# Reshaping a nanobody against an AcrR family regulator

The nanobody in this study covered a mostly helical surface of an AcrR family DNA-binding transcriptional regulator from Actinomycetes. Along one helix, charged and polar side chains gave way to a run of alanines and then a short loop, with a second helix lying alongside.

Target sequence: MSVRRPHRRHGGRRTQQERRSATQARLLEATAEALADLGWAGLSTTEVSRRAGVSRGAQQHHYPTKMELVAAALEHLLNRLRDEYQQAYAALPDERRNVAGALDLFWEMLRQPPAIALLELALAGRTDETLRGLSADLNERVVAIIKEVFHELFPESLPEEMVDTTIRALFALLVGLSLQNSLDNDAHGHQAAVLAQVKAVANLLIPDDKGAAP

Starting nanobody sequence: QVQLQESGGGLVQTGGSLRLSCKASGRTFGSFAMAWSRQAPGKQREFVASIGRDGWFTYYSGSVKGRFTVSRDNAKETVYLQMNDLKPEDSAVYYCAAIDSSTVRGGFSPRMYWGRGTQVTVSS

Folding the sequences together gives this model.
Amino acid sequence: MSVRRPHRRHGGRRTQQERRSATQARLLEATAEALADLGWAGLSTTEVSRRAGVSRGAQQHHYPTKMELVAAALEHLLNRLRDEYQQAYAALPDERRNVAGALDLFWEMLRQPPAIALLELALAGRTDETLRGLSADLNERVVAIIKEVFHELFPESLPEEMVDTTIRALFALLVGLSLQNSLDNDAHGHQAAVLAQVKAVANLLIPDDKGAAP
Amino acid sequence: QVQLQESGGGLVQTGGSLRLSCKASGRTFGSFAMAWSRQAPGKQREFVASIGRDGWFTYYSGSVKGRFTVSRDNAKETVYLQMNDLKPEDSAVYYCAAIDSSTVRGGFSPRMYWGRGTQVTVSS
Repeated sequence: MSVRRPHRRHGGRRTQQERRSATQARLLEATAEALADLGWAGLSTTEVSRRAGVSRGAQQHHYPTKMELVAAALEHLLNRLRDEYQQAYAALPDERRNVAGALDLFWEMLRQPPAIALLELALAGRTDETLRGLSADLNERVVAIIKEVFHELFPESLPEEMVDTTIRALFALLVGLSLQNSLDNDAHGHQAAVLAQVKAVANLLIPDDKGAAP
Repeated sequence: QVQLQESGGGLVQTGGSLRLSCKASGRTFGSFAMAWSRQAPGKQREFVASIGRDGWFTYYSGSVKGRFTVSRDNAKETVYLQMNDLKPEDSAVYYCAAIDSSTVRGGFSPRMYWGRGTQVTVSS
């Protein structure tokens, strides 16, 4: 029997706290899906309840408003993206576990529904005063997470005083490329060449030190 | 401890298809990223494909991209490799691996758990 994994051993009776946590997780996942599919304007608590398979009463008990759902979903999405990214990086071949490989994975992550949902929130926050506080903190929270992952994967690869600006520069470039790609679906075929230039810049800033002794 | 058992290998003609399966037992499947590698006689083991825990991220070597598809079913604790348009150079023993992402660092390879392998032979 597994202790904390999805195995039958813990398929016995759940505590009230475990049932509440499972319901919360379903609501937050459904919110992320709905954001990615419908955008901010199309998101409603009714649609989230439907997607989650949770009653309106239960949804209202956990997250009474669209804003509360989205705020909680934001943290959930960020943590899930971080975890999935770290697993994907670990699963790269040895010769690809470097800055270029990390950027390729980050680019792939930006094309996934959870990341699209975050972009939708950031853009909506420019013009919707009800989102302004949430979206004002979003970029800083994302940068903080990227820096945490960077320190885990590439410890001491940059002087500490340069880490923040390097991360912000690379993030801005890749988000910009993602937005441009979504506007025309790479109809002119520039994506690969632009991504190669981003990786070239990153390699100048973050040396690929595979030869360093442990 | 995790144990991995590959199946679905065999003999197939050039242009044919096979689907490999890798069933996990023991430790929790859902905490691992999964990968496929292969080793032909006299050659080093080479990476084929990998997939993250929830399946959002997949990665393929250049030699198989577009022809092979990795997928997973966490409820069945199984990872799959669909191999289409097979070529003689795809002949190898195919190995499944579970990857402990908690051990990954930029300078160090993650801890991996390997299966016993399944033979794929593509005839001309």

Numbering runs sequentially along each chain and follows no antibody scheme. The structures and binding effects described here all came from prediction, and none was measured.

At the start, the binder's CDR2 loop lay across target Arg80, Glu84 and Ala88 and reached the second helix, while CDR3 sat around target Ala90 and Arg97. Each trial made one or two changes to the incumbent, the best design up to that point.

## Trial 1: Ser31Met and Val104Leu

Ser31Met in CDR1 and Val104Leu in CDR3 left predicted binding essentially unchanged. Binder Ser31 had grazed target Gln87, and methionine formed a backbone hydrogen bond to it. Leucine covered the same target residues as valine, Tyr89 and Ala90, so its extra carbon found no new partner. Elsewhere, binder Ser109 lost its hydrogen bond to target Asp94. The starting design remained the incumbent.

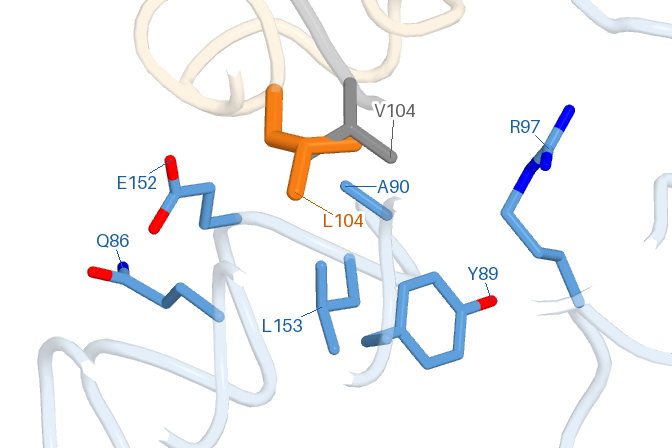
Val104Leu near target Tyr89 and Ala90, with the old side chain in gray, the new one in orange and target residues in blue. Only one of the repeated predictions is pictured each time, with dashes for its possible hydrogen bonds; the text goes by what most predictions agree on, which may be fewer bonds.

## Trial 2: Gly107Val

Gly107Val in CDR3 was predicted to impair binding severely. The glycine had only brushed target Leu153, and the variant could not be placed reliably on the target. Glycine permits backbone shapes that branched valine resists, so the loop may have needed that freedom. The change was dropped.

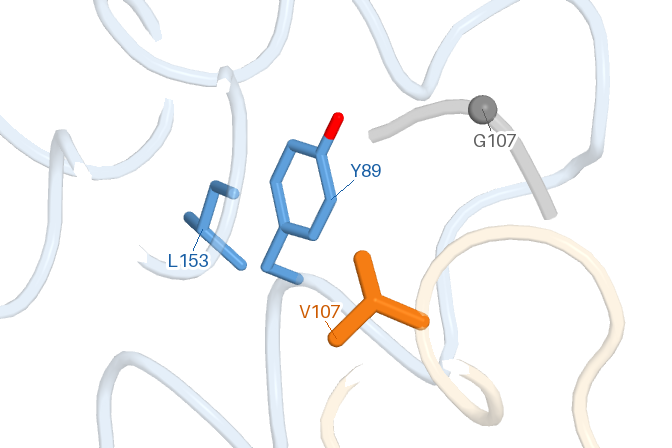
Gly107Val laid onto the earlier design's pose, with target Tyr89 and Leu153.

## Trial 3: Phe57Glu

Phe57Glu in CDR2 was far inferior by the score and was discarded. The ring had rested against target Glu84, Ala88, Glu108 and Met109, bridging two helices. No dependable pose emerged with glutamate, plausibly because it exchanged nonpolar packing for a negative charge between two target acids.

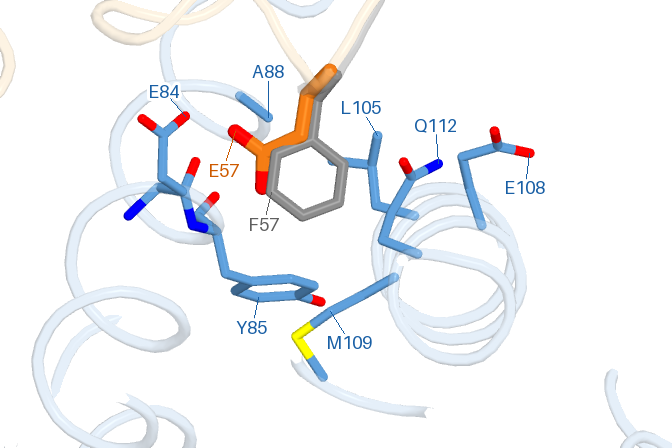
Phe57Glu laid onto the earlier design's pose, with target Glu84, Ala88, Glu108 and Met109.

## Trial 4: Arg53Val

With Arg53Val in CDR2, binding was predicted to be impaired. The arginine had lain against target Gln87, whereas the valine variant's position was uncertain. Losing a positive charge near target Asp83 and Glu84 might have mattered, but the contacts did not establish a cause. Arginine stayed.

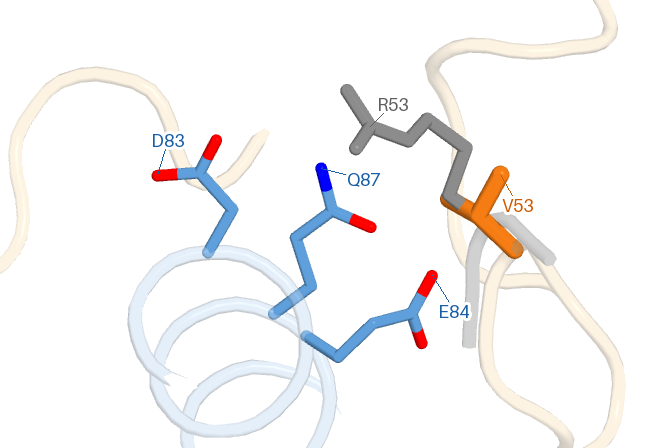
Arg53Val with target Asp83, Glu84 and Gln87.

## Trial 5: Ser101Val

Ser101Val in CDR3 proved much inferior by the score. The serine had sat against target Gln87, and valine left the complex without a trustworthy arrangement. A small hydroxyl probably suited this polar neighbor better than a branched hydrocarbon did. The incumbent stood.

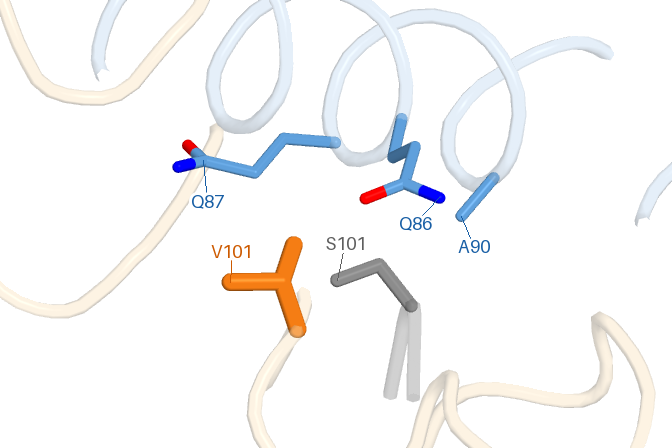
Ser101Val with target Gln86, Gln87 and Ala90.

## Trial 6: Ser31Lys and Phe108Leu

Together, Ser31Lys in CDR1 and Phe108Leu in CDR3 were predicted to improve binding. Lysine turned serine's faint contact with target Gln87 into a backbone hydrogen bond. Binder Phe108 had touched target Pro214, while leucine had no consistent partner. Since Met31 had made the same bond in a variant with no net gain, the contacts did not readily explain the improvement. Both changes entered the incumbent.

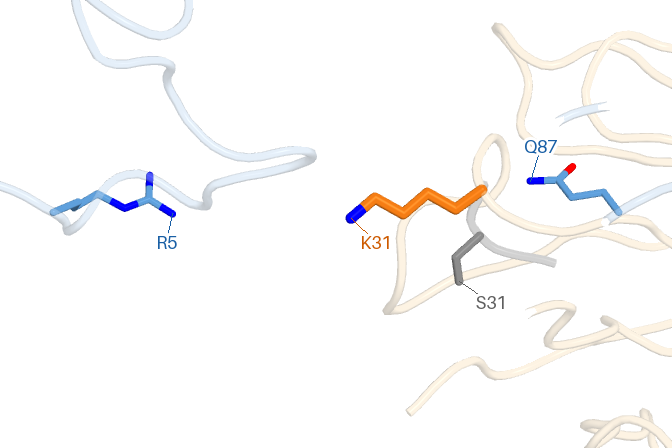
Ser31Lys with target Arg5 and Gln87.

## Trial 7: Asp54Phe

Asp54Phe in CDR2 brought a large predicted impairment of binding. The aspartate had formed a salt bridge with target Arg80, although it also sat against the like-charged target Glu84. Phenylalanine removed both attraction and repulsion, and no reliable pose remained. In this setting the ring apparently could not replace what aspartate supplied, and it was not kept.

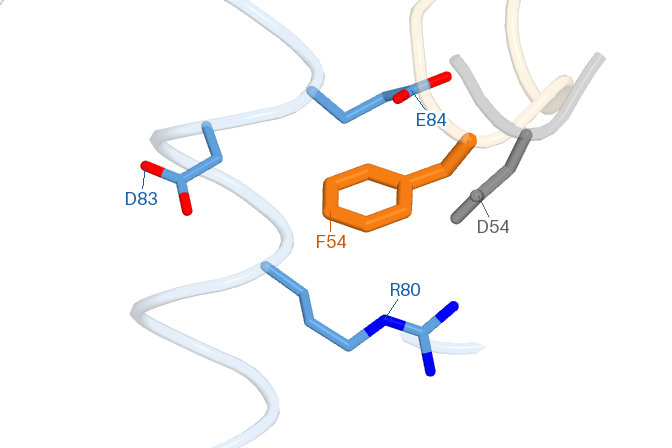
Asp54Phe with target Arg80, Asp83 and Glu84.

## Trial 8: Asp54Ser and Phe57Asp

The CDR2 pair Asp54Ser and Phe57Asp was greatly inferior by the score and was set aside. It removed the salt bridge to target Arg80 and the ring that had contacted target Ala88, Leu105 and Met109, leaving the binder's placement unresolved. An acid at binder position 57 echoed trial 3, but either change could have been responsible.

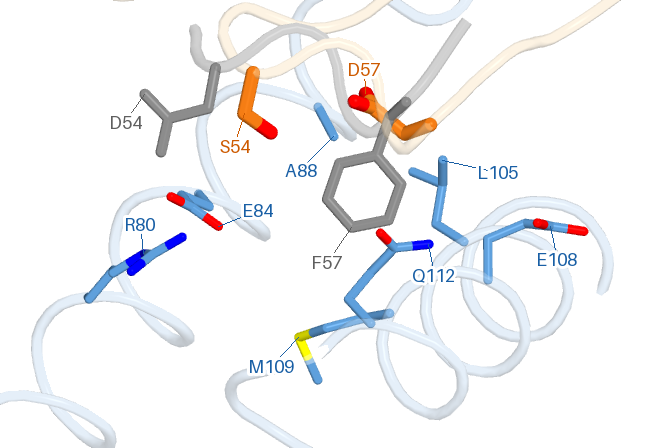
Phe57Asp and Asp54Ser with target Arg80, Glu84, Glu108 and Met109.

## Trial 9: Phe57Leu

Phe57Leu was predicted to improve binding greatly and gave a new incumbent. Leucine retained the ring's packing on target Glu84, Ala88, Glu108 and Met109, and traded target Leu105 for Tyr85. It also made a backbone hydrogen bond to target Glu84, as binder Arg53, Gly55 and Trp56 now did.

The smaller nonpolar side chain probably let CDR2 settle around that glutamate. This seemingly outweighed the losses, which included binder Arg53's salt bridge to it and binder Ser50's hydrogen bond to target Ala91.

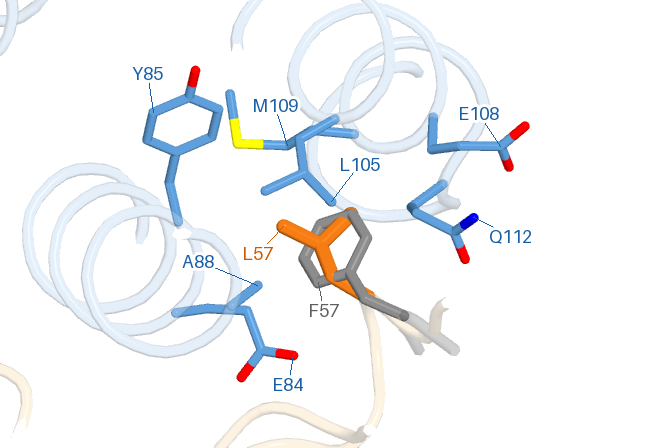
Phe57Leu with target Glu84, Tyr85, Ala88, Glu108 and Met109.

## Trial 10: Trp56Glu and Leu57Trp

Combining Trp56Glu with Leu57Trp in CDR2 sharply impaired predicted binding. Binder Trp56 had covered target Arg80, Leu81, Glu84 and Pro114, with Leu57 seated beside it. The variant had no credible pose. Replacing a broad ring with an acid may have cost packing, and the new tryptophan may have crowded leucine's site. Neither change was retained.

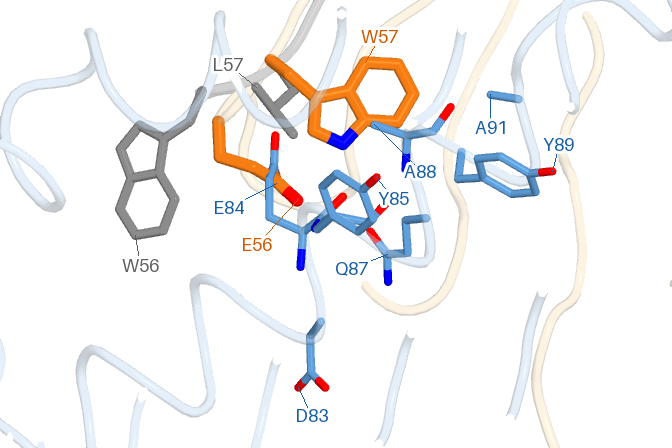
Leu57Trp and Trp56Glu laid onto the earlier design's pose, with target Glu84, Tyr85, Gln87 and Ala88.

## Trial 11: Leu57Met and Tyr59Leu

By the score, Leu57Met with Tyr59Leu in CDR2 was far inferior. Methionine preserved most of leucine's contacts, exchanging target Tyr85 for Leu105. Binder Tyr59 had packed against target Leu92, Pro93 and Arg96 and hydrogen-bonded to that arginine, but its replacement reached only target Leu92 and Leu105. The lost ring and hydroxyl were plausible causes, though untested alone. The incumbent was unchanged.

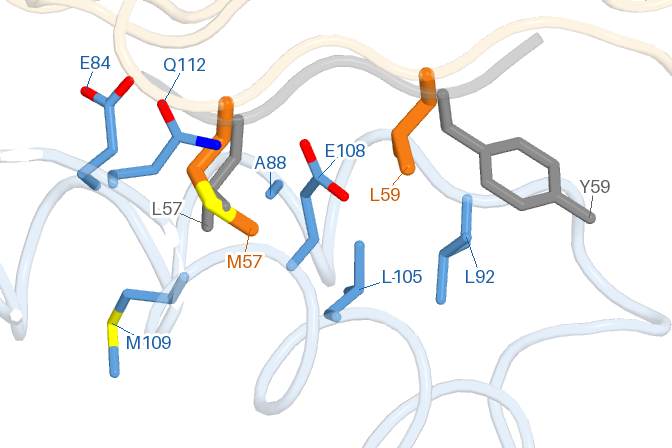
Leu57Met and Tyr59Leu with target Glu84, Leu92, Leu105 and Met109.

## Trial 12: Phe32Tyr and Asp54Gly

Phe32Tyr in CDR1 and Asp54Gly in CDR2 were predicted to impair binding heavily. Tyrosine lost phenylalanine's marginal contact with target Gln87. Glycine kept the backbone hydrogen bond to target Glu84 and removed the charge repulsion, but offered nothing in place of the salt bridge to target Arg80. That vacancy may have contributed, and the pair was rejected.

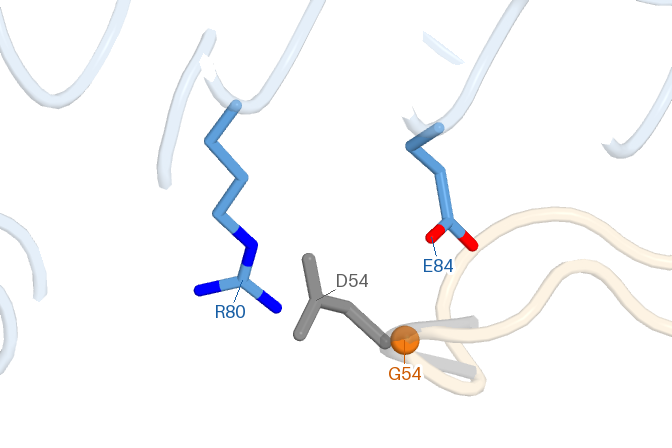
Asp54Gly with target Arg80 and Glu84.

## Trial 13: Arg53Gly and Leu57Phe

The variant carrying Arg53Gly and Leu57Phe was inferior by the score and went no further. Glycine kept arginine's backbone hydrogen bond to target Gln87 but lost the packing there. Phenylalanine reached target Gln112 instead of Tyr85, and both binder positions lost their backbone bonds to target Glu84. This agreed with trial 9, although glycine's share was unknown.

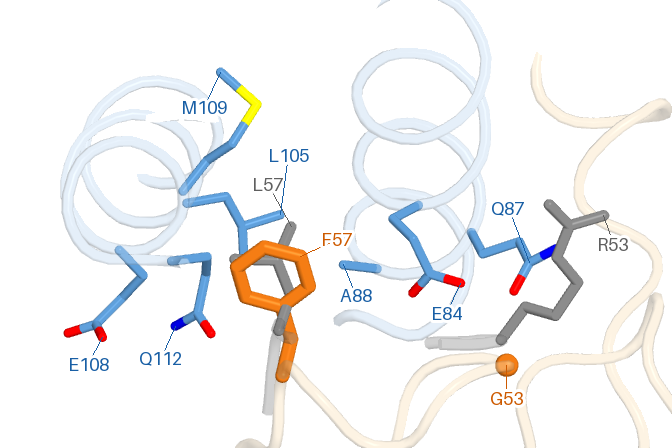
Leu57Phe and Arg53Gly with target Glu84, Gln87, Ala88 and Gln112.

## Trial 14: Gly52Lys and Gly107Gln

A steep predicted impairment of binding followed Gly52Lys in CDR2 and Gly107Gln in CDR3. Binder Gly52 had skimmed target Glu84 and Gln87, and binder Gly107 had skimmed target Leu153 and Lys210. No convincing pose was found with the long side chains, which perhaps crowded the interface or distorted the loops. Both glycines stayed.

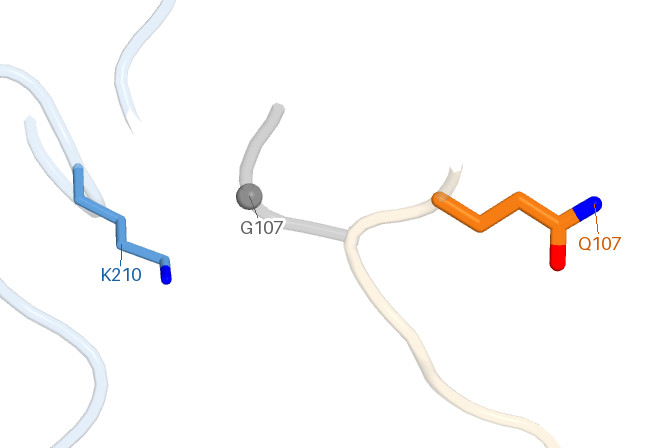
Gly107Gln laid onto the earlier design's pose, with target Lys210.

## Trial 15: Arg53Pro and Asp54Phe

Arg53Pro with Asp54Phe was superior by the score and became the incumbent. Proline gave up arginine's backbone hydrogen bonds but packed against target Glu84 and Gln87. Phenylalanine replaced the salt bridge with packing on target Arg80 and Glu84, keeping the backbone bond to Glu84 and ending the charge repulsion. Target Gln87 gained a hydrogen bond from binder Ser101 and lost one from binder Lys31.

Asp54Phe had fared very poorly in trial 7, so context mattered. Proline may have shaped the loop to present the ring, or binder Leu57 may have prepared the way. The trials did not separate these possibilities.

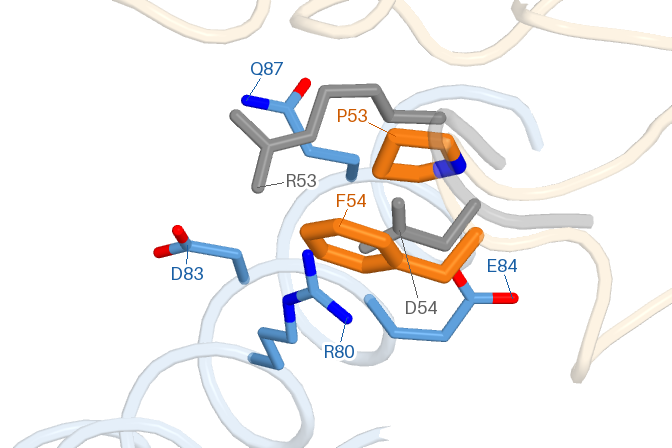
Arg53Pro and Asp54Phe with target Arg80, Asp83, Glu84 and Gln87.

## Trial 16: Gly52Ile

Gly52Ile was predicted to impair binding substantially and was not adopted. Isoleucine packed against target Ala88, which glycine had scarcely reached, and new hydrogen bonds appeared elsewhere. However, binder Pro53 and Phe54 lost their packing and backbone bond, respectively, to target Glu84, and binder Ala33 left target Gln87. The added bulk probably pushed the loop out of its seat.

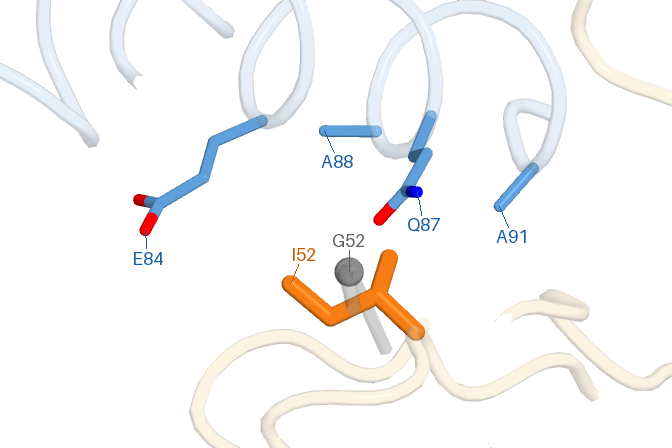
Gly52Ile with target Glu84, Gln87, Ala88 and Ala91.

## Trial 17: Leu57Pro and Ile99Leu

Leu57Pro in CDR2 with Ile99Leu in CDR3 came out far inferior by the score. Binder Leu57 had spanned both helices, while Ile99 had covered target Ala90 and Ala91. The variant's pose was indeterminate. Proline lacks the amide hydrogen that could bond to target Glu84, a possible cause, though the reshaped side chain at binder position 99 could also have contributed. The incumbent held.

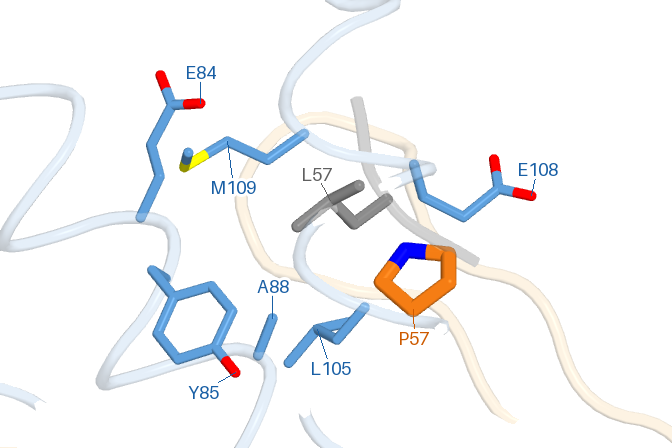
Leu57Pro with target Glu84, Tyr85, Ala88, Leu105 and Met109.

## Trial 18: Leu57Asn and Tyr59Ser

Leu57Asn and Tyr59Ser impaired predicted binding, and neither was carried forward. Asparagine kept the backbone bond to target Glu84 and added hydrogen bonds to target Glu108 and the Leu105 backbone, but no longer packed on target Tyr85 or Met109. Serine lost tyrosine's packing and hydrogen bond at target Arg96, although binder Tyr60 gained a backbone bond there. The new polar contacts apparently made up for only part of the loss.

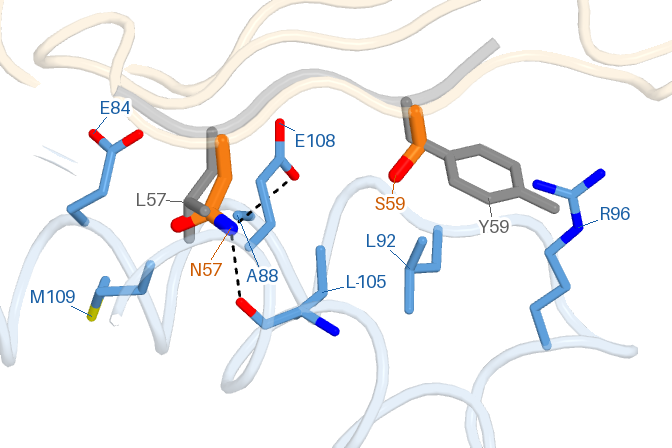
Leu57Asn and Tyr59Ser with target Glu84, Leu92, Arg96, Leu105 and Glu108.

## The resulting design

The best design overall came from trial 15 and carried Ser31Lys, Arg53Pro, Asp54Phe, Phe57Leu and Phe108Leu. It was far superior to the start by the score, and its interface was modelled with confidence.

Final nanobody sequence: QVQLQESGGGLVQTGGSLRLSCKASGRTFGKFAMAWSRQAPGKQREFVASIGPFGWLTYYSGSVKGRFTVSRDNAKETVYLQMNDLKPEDSAVYYCAAIDSSTVRGGLSPRMYWGRGTQVTVSS

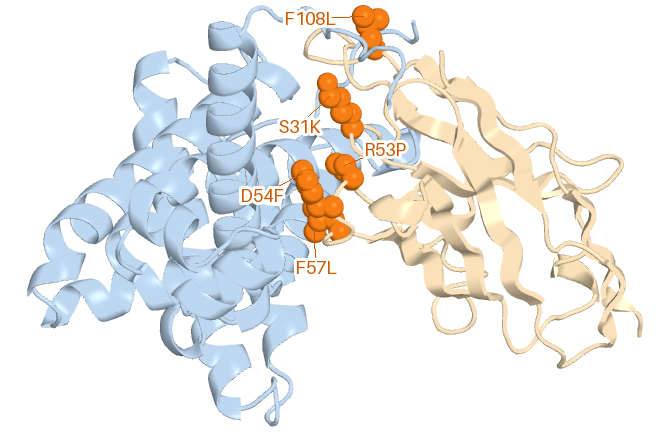
The whole final complex, with the target in pale blue, the binder in pale orange and side chains that differ from the start as orange spheres.

## What this target wants from a binder

The predictions favored a CDR2 loop wrapped around target Glu84, with backbone hydrogen bonds from binder positions 54 to 57. The clearest preference was for a medium-sized nonpolar side chain, leucine, at position 57, between the two helices. Binder Phe54 and Trp56 laid rings against target Arg80, though Phe54 was favored only alongside Pro53 and Leu57. Binder Tyr59 supplied a ring and hydroxyl at target Leu92, Pro93 and Arg96. The support for Trp56 and Tyr59 came only from paired changes.

In CDR3, small polar Ser101 suited target Gln87. Binder Ile99 and Pro110 covered target Ala90, Ser109 bonded to target Arg97, and Arg105 and Gly106 met target Glu152, though none of these five was tested alone.

The predictions argued against acids at binder position 57, a branched nonpolar residue at 101, and bulk in place of the glycines at 52 and 107. They favored preserving the loop's fit around target Glu84 over adding contacts that disturbed it.